Scientist: The target is polyphenol oxidase from a Syntrophomonadaceae bacterium: MVTQSPGVYLISFYADCVPVYFYDPDNRAVGMAHCGWKGTMGRIATRTLDVLQKAYGSRAGRVQVFIGPGIGPCCFQIQPDLVMKVNAEFSSLHDIITYSGKGFYTWDLQETNRQLLTAAGVEASHISTCALCTACHTDLFYSHRREKGKTGRMGALIGIEY

The starting minibinder is: MKLRAYFIHGISEEDVSIAYDSGDDEDDVDIEEFRISEEQFEEILKIVREKKKKNKKSKKGKALSNQFKNIKKFFSSDNVEVDFEVI

Computed backbone of the complex, before any changes:
Amino acid sequence: MVTQSPGVYLISFYADCVPVYFYDPDNRAVGMAHCGWKGTMGRIATRTLDVLQKAYGSRAGRVQVFIGPGIGPCCFQIQPDLVMKVNAEFSSLHDIITYSGKGFYTWDLQETNRQLLTAAGVEASHISTCALCTACHTDLFYSHRREKGKTGRMGALIGIEY
Amino acid sequence: MKLRAYFIHGISEEDVSIAYDSGDDEDDVDIEEFRISEEQFEEILKIVREKKKKNKKSKKGKALSNQFKNIKKFFSSDNVEVDFEVI
Repeated sequence: MVTQSPGVYLISFYADCVPVYFYDPDNRAVGMAHCGWKGTMGRIATRTLDVLQKAYGSRAGRVQVFIGPGIGPCCFQIQPDLVMKVNAEFSSLHDIITYSGKGFYTWDLQETNRQLLTAAGVEASHISTCALCTACHTDLFYSHRREKGKTGRMGALIGIEY
Repeated sequence: MKLRAYFIHGISEEDVSIAYDSGDDEDDVDIEEFRISEEQFEEILKIVREKKKKNKKSKKGKALSNQFKNIKKFFSSDNVEVDFEVI
């Protein structure tokens, strides 16, 4: 989702997925991407950047990005069939899958999206990540993984005031 | 210009439905992302802030704000006021 309209706010609700906030100071535009595992496989963060560029003339090197808290690589276990898809899709990325030593693999959604954005031209110094895992910190966050479905949600919001 | 960015610690789908009462998206029950007006946004903030006062979990909100200490500075630029709050 993207907007340049003052008084329009973008909101995303989540528990464990990764919210990605976008701000373009040059064109006064904002974006929000919901980076779950499907959204990450579909490159939703870089597609949101592409929409900012096409709609508003945003330049990737000028856009500022905040990657919010979500399920971390300490907790996001995935099955071998998904590991193969991730490695095939993101073969140019590094250190996004970790082997647990017990036949389990974990996937770092935050780092995957960070590397995809830098590959798309976002400056590394313009990306900030909250590295808190929502599943590890249920004292601070709601987590679908830990609380089985009927948990509350976190909200991620961005907009420009009139 | 004022950039407003928020992290809301706890919110329900009912809170969003109150702010997004159009009926045009009845078939899309899995929508987790919305465009809302400033009026709807302020109403959501009012509801969330009232819940925060009642829950005494405001200590959690302060702890989360410390974890996000750099986000306000990160988005700041010349002539841009940034309002960032963990609620």

Colleague: All structures and binding changes here are computed predictions, not measurements.

Scientist: Is the binder's Glu32→Asp variant worse at binding than the starting design?

Colleague: No, it is predicted to be equivalent. This loop residue keeps its backbone hydrogen bond to target Phe13, and adds packing against Phe13 and His34 and a salt bridge to Arg153. Those contacts bring no clear benefit, so the starting design stays.

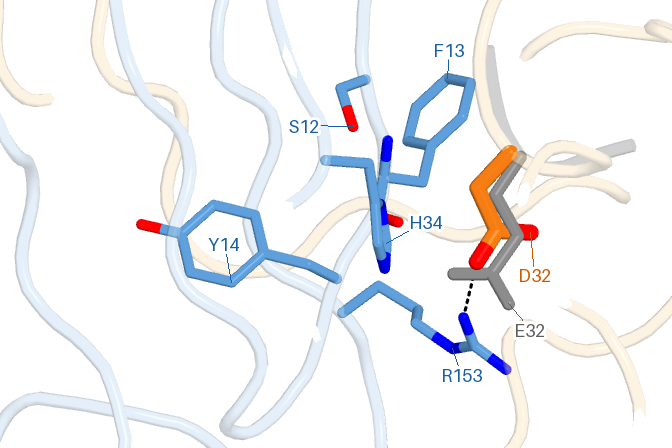
Glu32→Asp, with the old side chain gray, the new one orange, and target residues including Phe13, His34 and Arg153 blue. Each close-up shows one of several predicted models, with close polar atoms joined by dashes; the description keeps to bonds found in a majority of the models.

Scientist: Would Arg4→Ala, in the first strand, make a stronger or weaker binder?

Colleague: Neither; predicted binding is comparable. Alanine gives up packing on target Tyr9 and a salt bridge to Glu161, but keeps the backbone bond to Gly159. Binder Lys2 takes over the salt bridge, which may compensate.

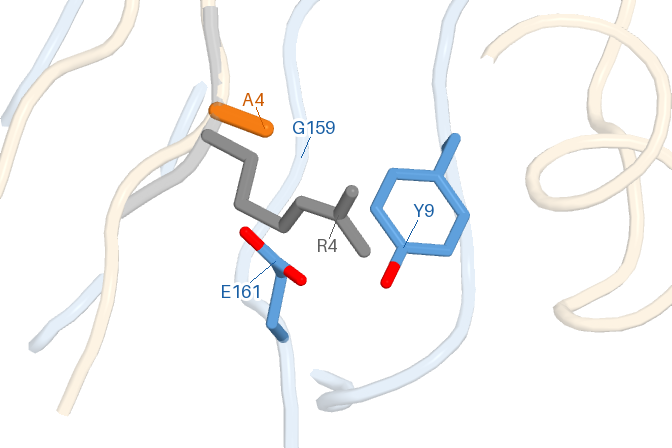
Arg4→Ala beside target Tyr9, Gly159 and Glu161.

Scientist: Does Arg4→Asp weaken or strengthen the grip?

Colleague: It weakens the predicted grip, and the candidate has no reliable placement on the target. Since alanine is tolerated, the likely trouble is the new negative charge facing target Glu161, more than the loss of arginine.

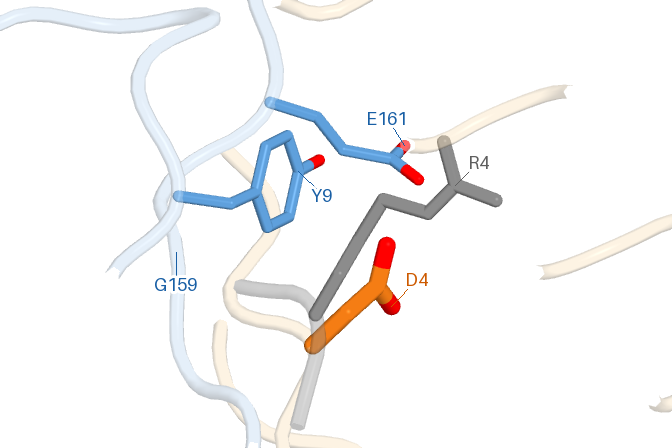
Arg4→Asp beside target Tyr9, Gly159 and Glu161.

Scientist: Is Phe34→Trp, in the second strand, worse at binding?

Colleague: No, it is modelled as equivalent. Either ring rests against target Ile11 and Phe13, and the backbone bond to Ile11 persists. The larger ring seems to do the same job.

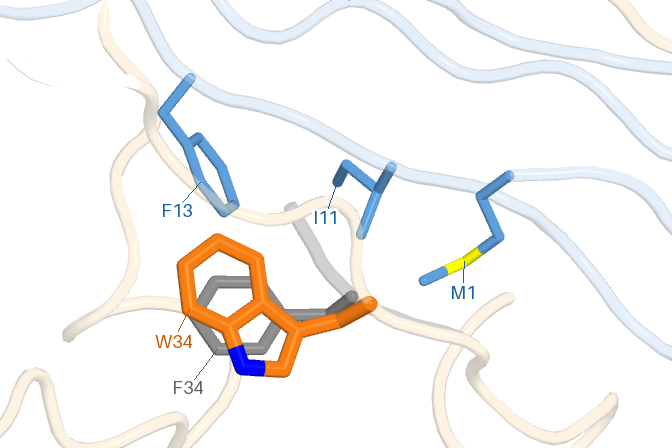
Phe34→Trp near target Met1, Ile11 and Phe13.

Scientist: With Phe75→Ser, in the second helix, is the binder stronger or weaker?

Colleague: Neither, by prediction. Serine loses the ring's packing against target Tyr23, Gln64 and Phe66, and makes a backbone hydrogen bond to Gln64. New contacts from binder Ile71, Lys72 and Lys73 may offset the loss.

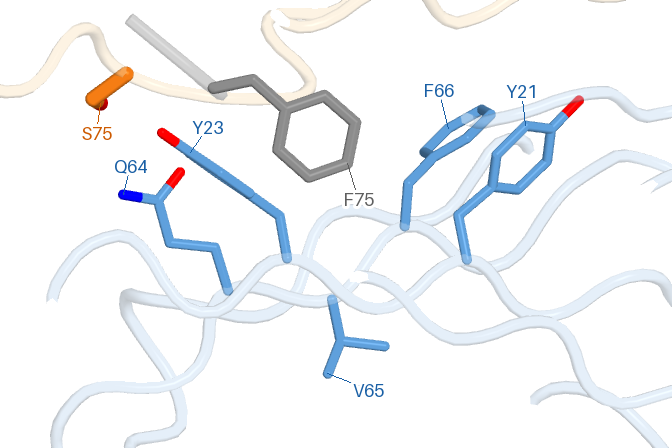
Phe75→Ser near target Tyr23, Gln64 and Phe66.

Scientist: Does Glu32→Gln loosen or tighten the hold?

Colleague: The computed hold is essentially unchanged. The backbone bond to target Phe13 survives, as it does with aspartate, suggesting that this position does not need its charge.

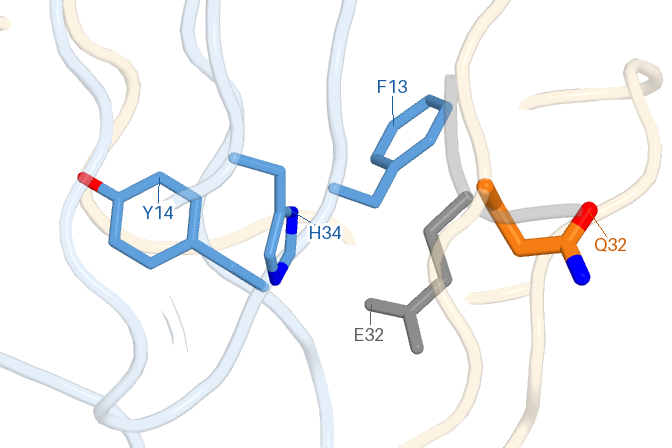
Glu32→Gln near target Phe13, Tyr14 and His34.

Scientist: Is Ile11→Gln, in the loop after the first strand, worse than the best design so far?

Colleague: Yes, it is predicted to bind less well, so the starting design still leads. Isoleucine lies against target Phe13 and Arg153 and bonds to the latter's backbone. A polar amide probably suits that packing poorly, though this candidate's pose is too uncertain to describe.

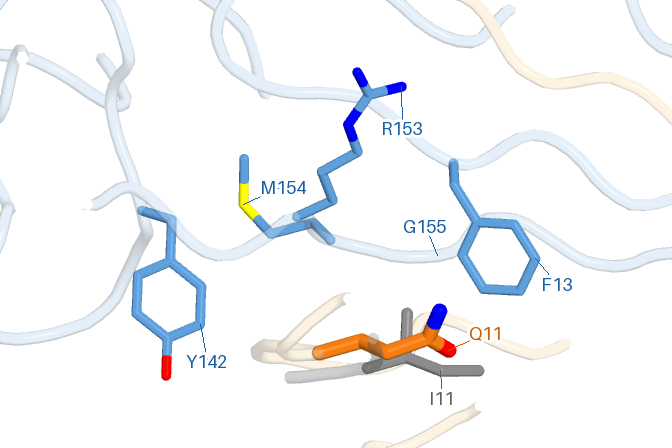
Ile11→Gln with target residues including Phe13 and Arg153.

Scientist: Would you call Phe75→Trp a stronger or weaker binder?

Colleague: Stronger, in the predictions, and it becomes the best design so far. Tryptophan keeps the contacts with target Tyr23, Gln64 and Phe66 and also reaches Val65. Serine suggests a ring is dispensable here, but a broader one may cover this partly aromatic surface well enough to add something.

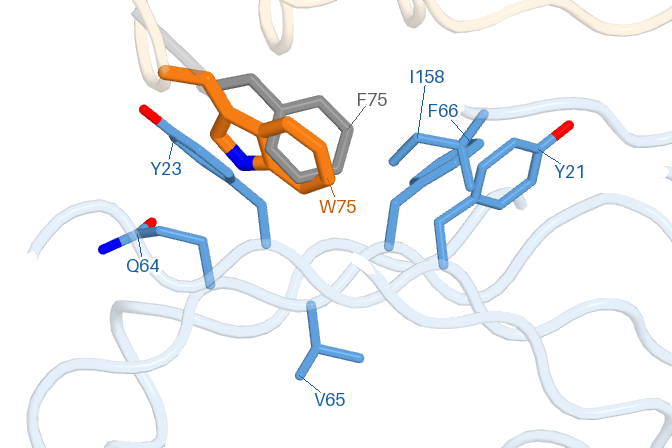
Phe75→Trp near target Tyr23, Gln64, Val65 and Phe66.

Scientist: On that design, does the neighbouring Phe74→Lys weaken or strengthen the grip?

Colleague: It strengthens the modelled grip and is carried forward. Phenylalanine here leans only on target His126, whereas lysine hydrogen-bonds to the backbone of Ser125. A flexible donor plausibly suits this polar spot better than a hydrophobic ring with little to cover.

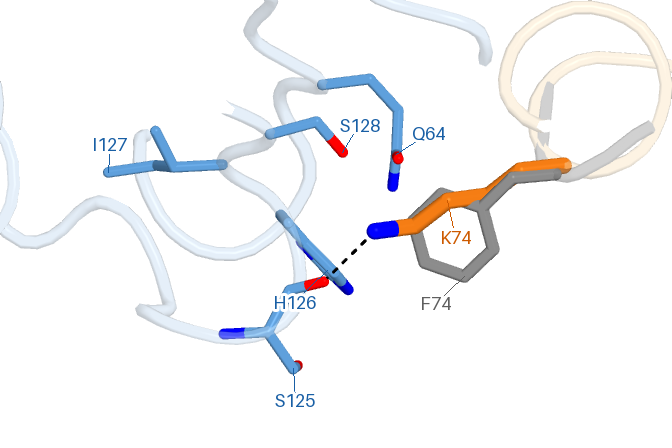
Phe74→Lys with target residues including Ser125 and His126.

Scientist: Is the loop mutation Gly10→Leu worse for binding than that design?

Colleague: Yes, predicted binding is worse, so glycine stays. Glycine only grazes target Tyr142 and Arg153, while leucine settles against Tyr142, and binder Ile31 loses contact with target His34. The contacts give no clear cause, but the loop may need glycine's backbone freedom.

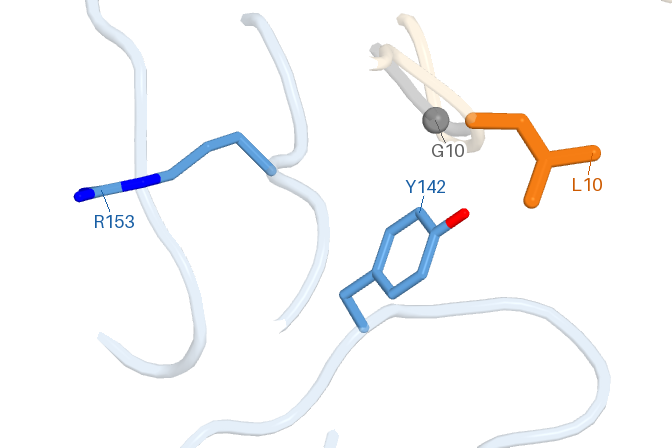
Gly10→Leu beside target Tyr142 and Arg153.

Scientist: If Arg4→Trp is made, is the result stronger or weaker?

Colleague: Stronger, as computed, and it joins Lys74 and Trp75 in the best design so far. Tryptophan keeps the packing on target Tyr9 and the backbone bond to Gly159, and trades the Glu161 salt bridge for a hydrogen bond. Its indole offers both a broad face and a donor, which may explain a gain where alanine is neutral and aspartate harmful.

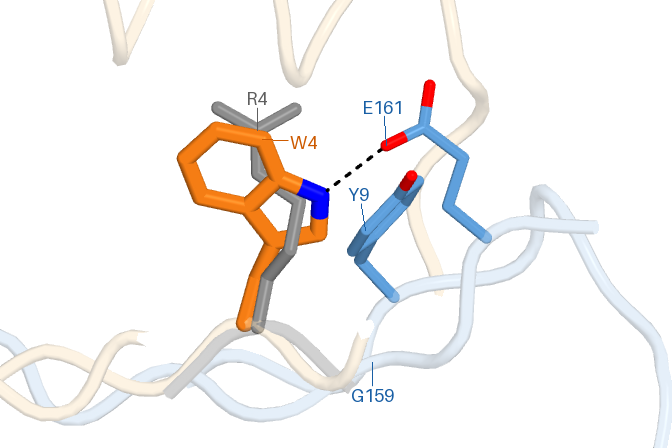
Arg4→Trp beside target Tyr9, Gly159 and Glu161.

Scientist: Does Glu38→Arg, in the first helix, weaken or strengthen binding?

Colleague: Neither, by prediction, so it is not kept. Arginine retains the backbone bond to target Gly7 and replaces a like-charge pairing with a salt bridge to Glu161. It also touches target Tyr9, but binder Trp4 loses that contact, so the effects may cancel.

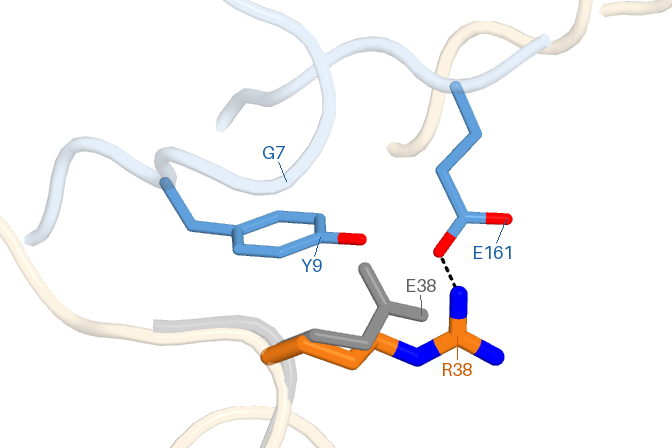
Glu38→Arg near target Gly7, Tyr9 and Glu161.

Scientist: Is the first-strand candidate Ile8→Phe a worse binder?

Colleague: Yes, it is predicted to be far worse. The backbone bond to target Gly155 remains, and the ring adds packing against Ile11, Gly155 and Leu157. However, binder Phe7 loses target Pro19 and Ala156, and binder His9 loses target Phe141. The extra bulk may push the strand out of its fit.

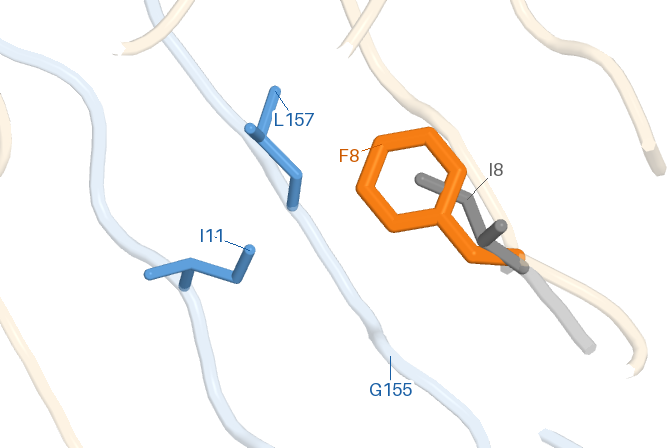
Ile8→Phe among target Ile11, Gly155 and Leu157.

Scientist: Would Ser58→Thr give a stronger or weaker binder?

Colleague: Neither; expected binding is comparable, and serine stays. Neither residue makes lasting contact with the target from this loop, so the extra methyl group presumably has little to affect.

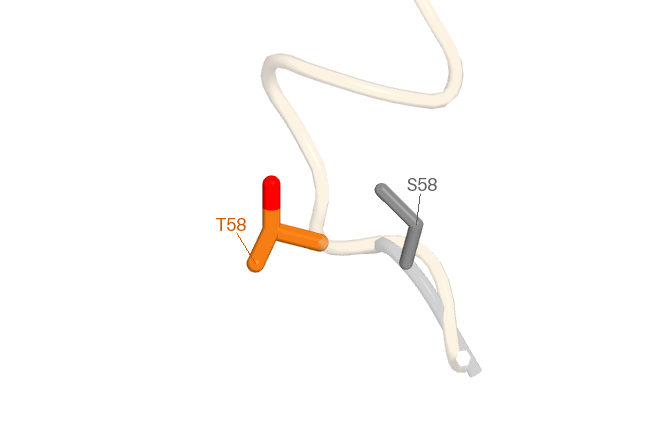
Ser58→Thr, with no target residue close enough to draw.

Scientist: Does Phe84→Tyr, in the third strand, loosen or tighten the grip?

Colleague: It greatly loosens the predicted grip. Phenylalanine nestles against target Tyr21 and Phe66, while tyrosine keeps no stable target contact, and binder Met1, Phe68 and Ile71 also lose packing. The hydroxyl probably lacks room or a hydrogen-bonding partner among these rings.

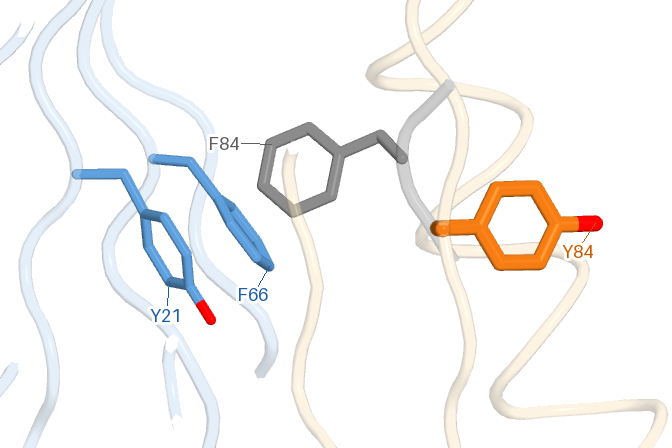
Phe84→Tyr beside target Tyr21 and Phe66.

Scientist: Is His9→Phe, in the first strand, worse than the best design so far?

Colleague: Yes, modelled binding is weaker. Histidine touches target Phe141, Tyr142 and Met154, whereas phenylalanine keeps only Met154. The smaller, polar ring seems to fit this edge better.

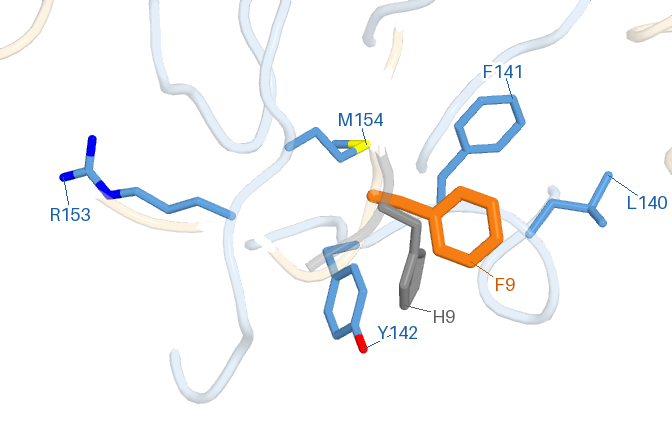
His9→Phe near target Phe141, Tyr142 and Met154.

Scientist: Which design is best overall?

Colleague: The one carrying Arg4→Trp, Phe74→Lys and Phe75→Trp. It has a confidently modelled interface and is predicted to bind far better than the start: MKLWAYFIHGISEEDVSIAYDSGDDEDDVDIEEFRISEEQFEEILKIVREKKKKNKKSKKGKALSNQFKNIKKKWSSDNVEVDFEVI

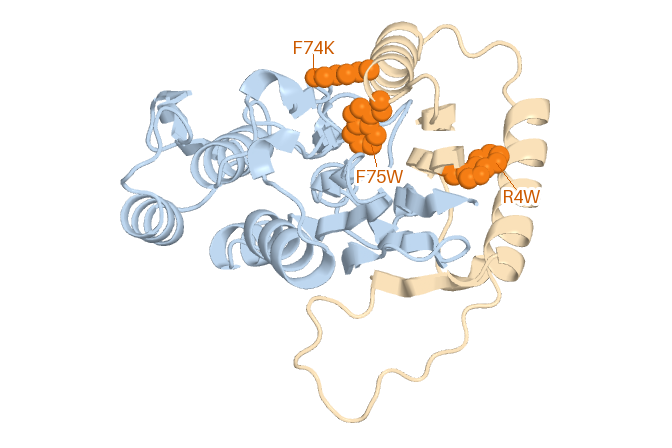
The final complex, with the target pale blue, the binder pale orange, and binder Trp4, Lys74 and Trp75 as orange spheres.

Scientist: What does this target want from a binder?

Colleague: The predictions favor backbone pairing through two binder strands, the first along target Gly155 to Glu161 and the second along target Tyr9 to Ile11. Around that pairing, they favor keeping binder Ile8, His9, a flexible Gly10 and a hydrophobic Ile11, with a large aromatic donor at position 4 facing target Tyr9 and Glu161. The target's aromatic patch of Tyr21, Tyr23 and Phe66 suits binder Trp75 and Phe84, while binder Lys74 supplies a donor to the backbone of target Ser125.

They disfavor, above all, a bulky ring at binder position 8 or a hydroxyl on Phe84, and also aspartate at 4, phenylalanine at 9, leucine at 10 and glutamine at 11. Positions 32, 34, 38 and 58 tolerate the mutations tried without benefit, so an added salt bridge or contact does not by itself mean stronger predicted binding.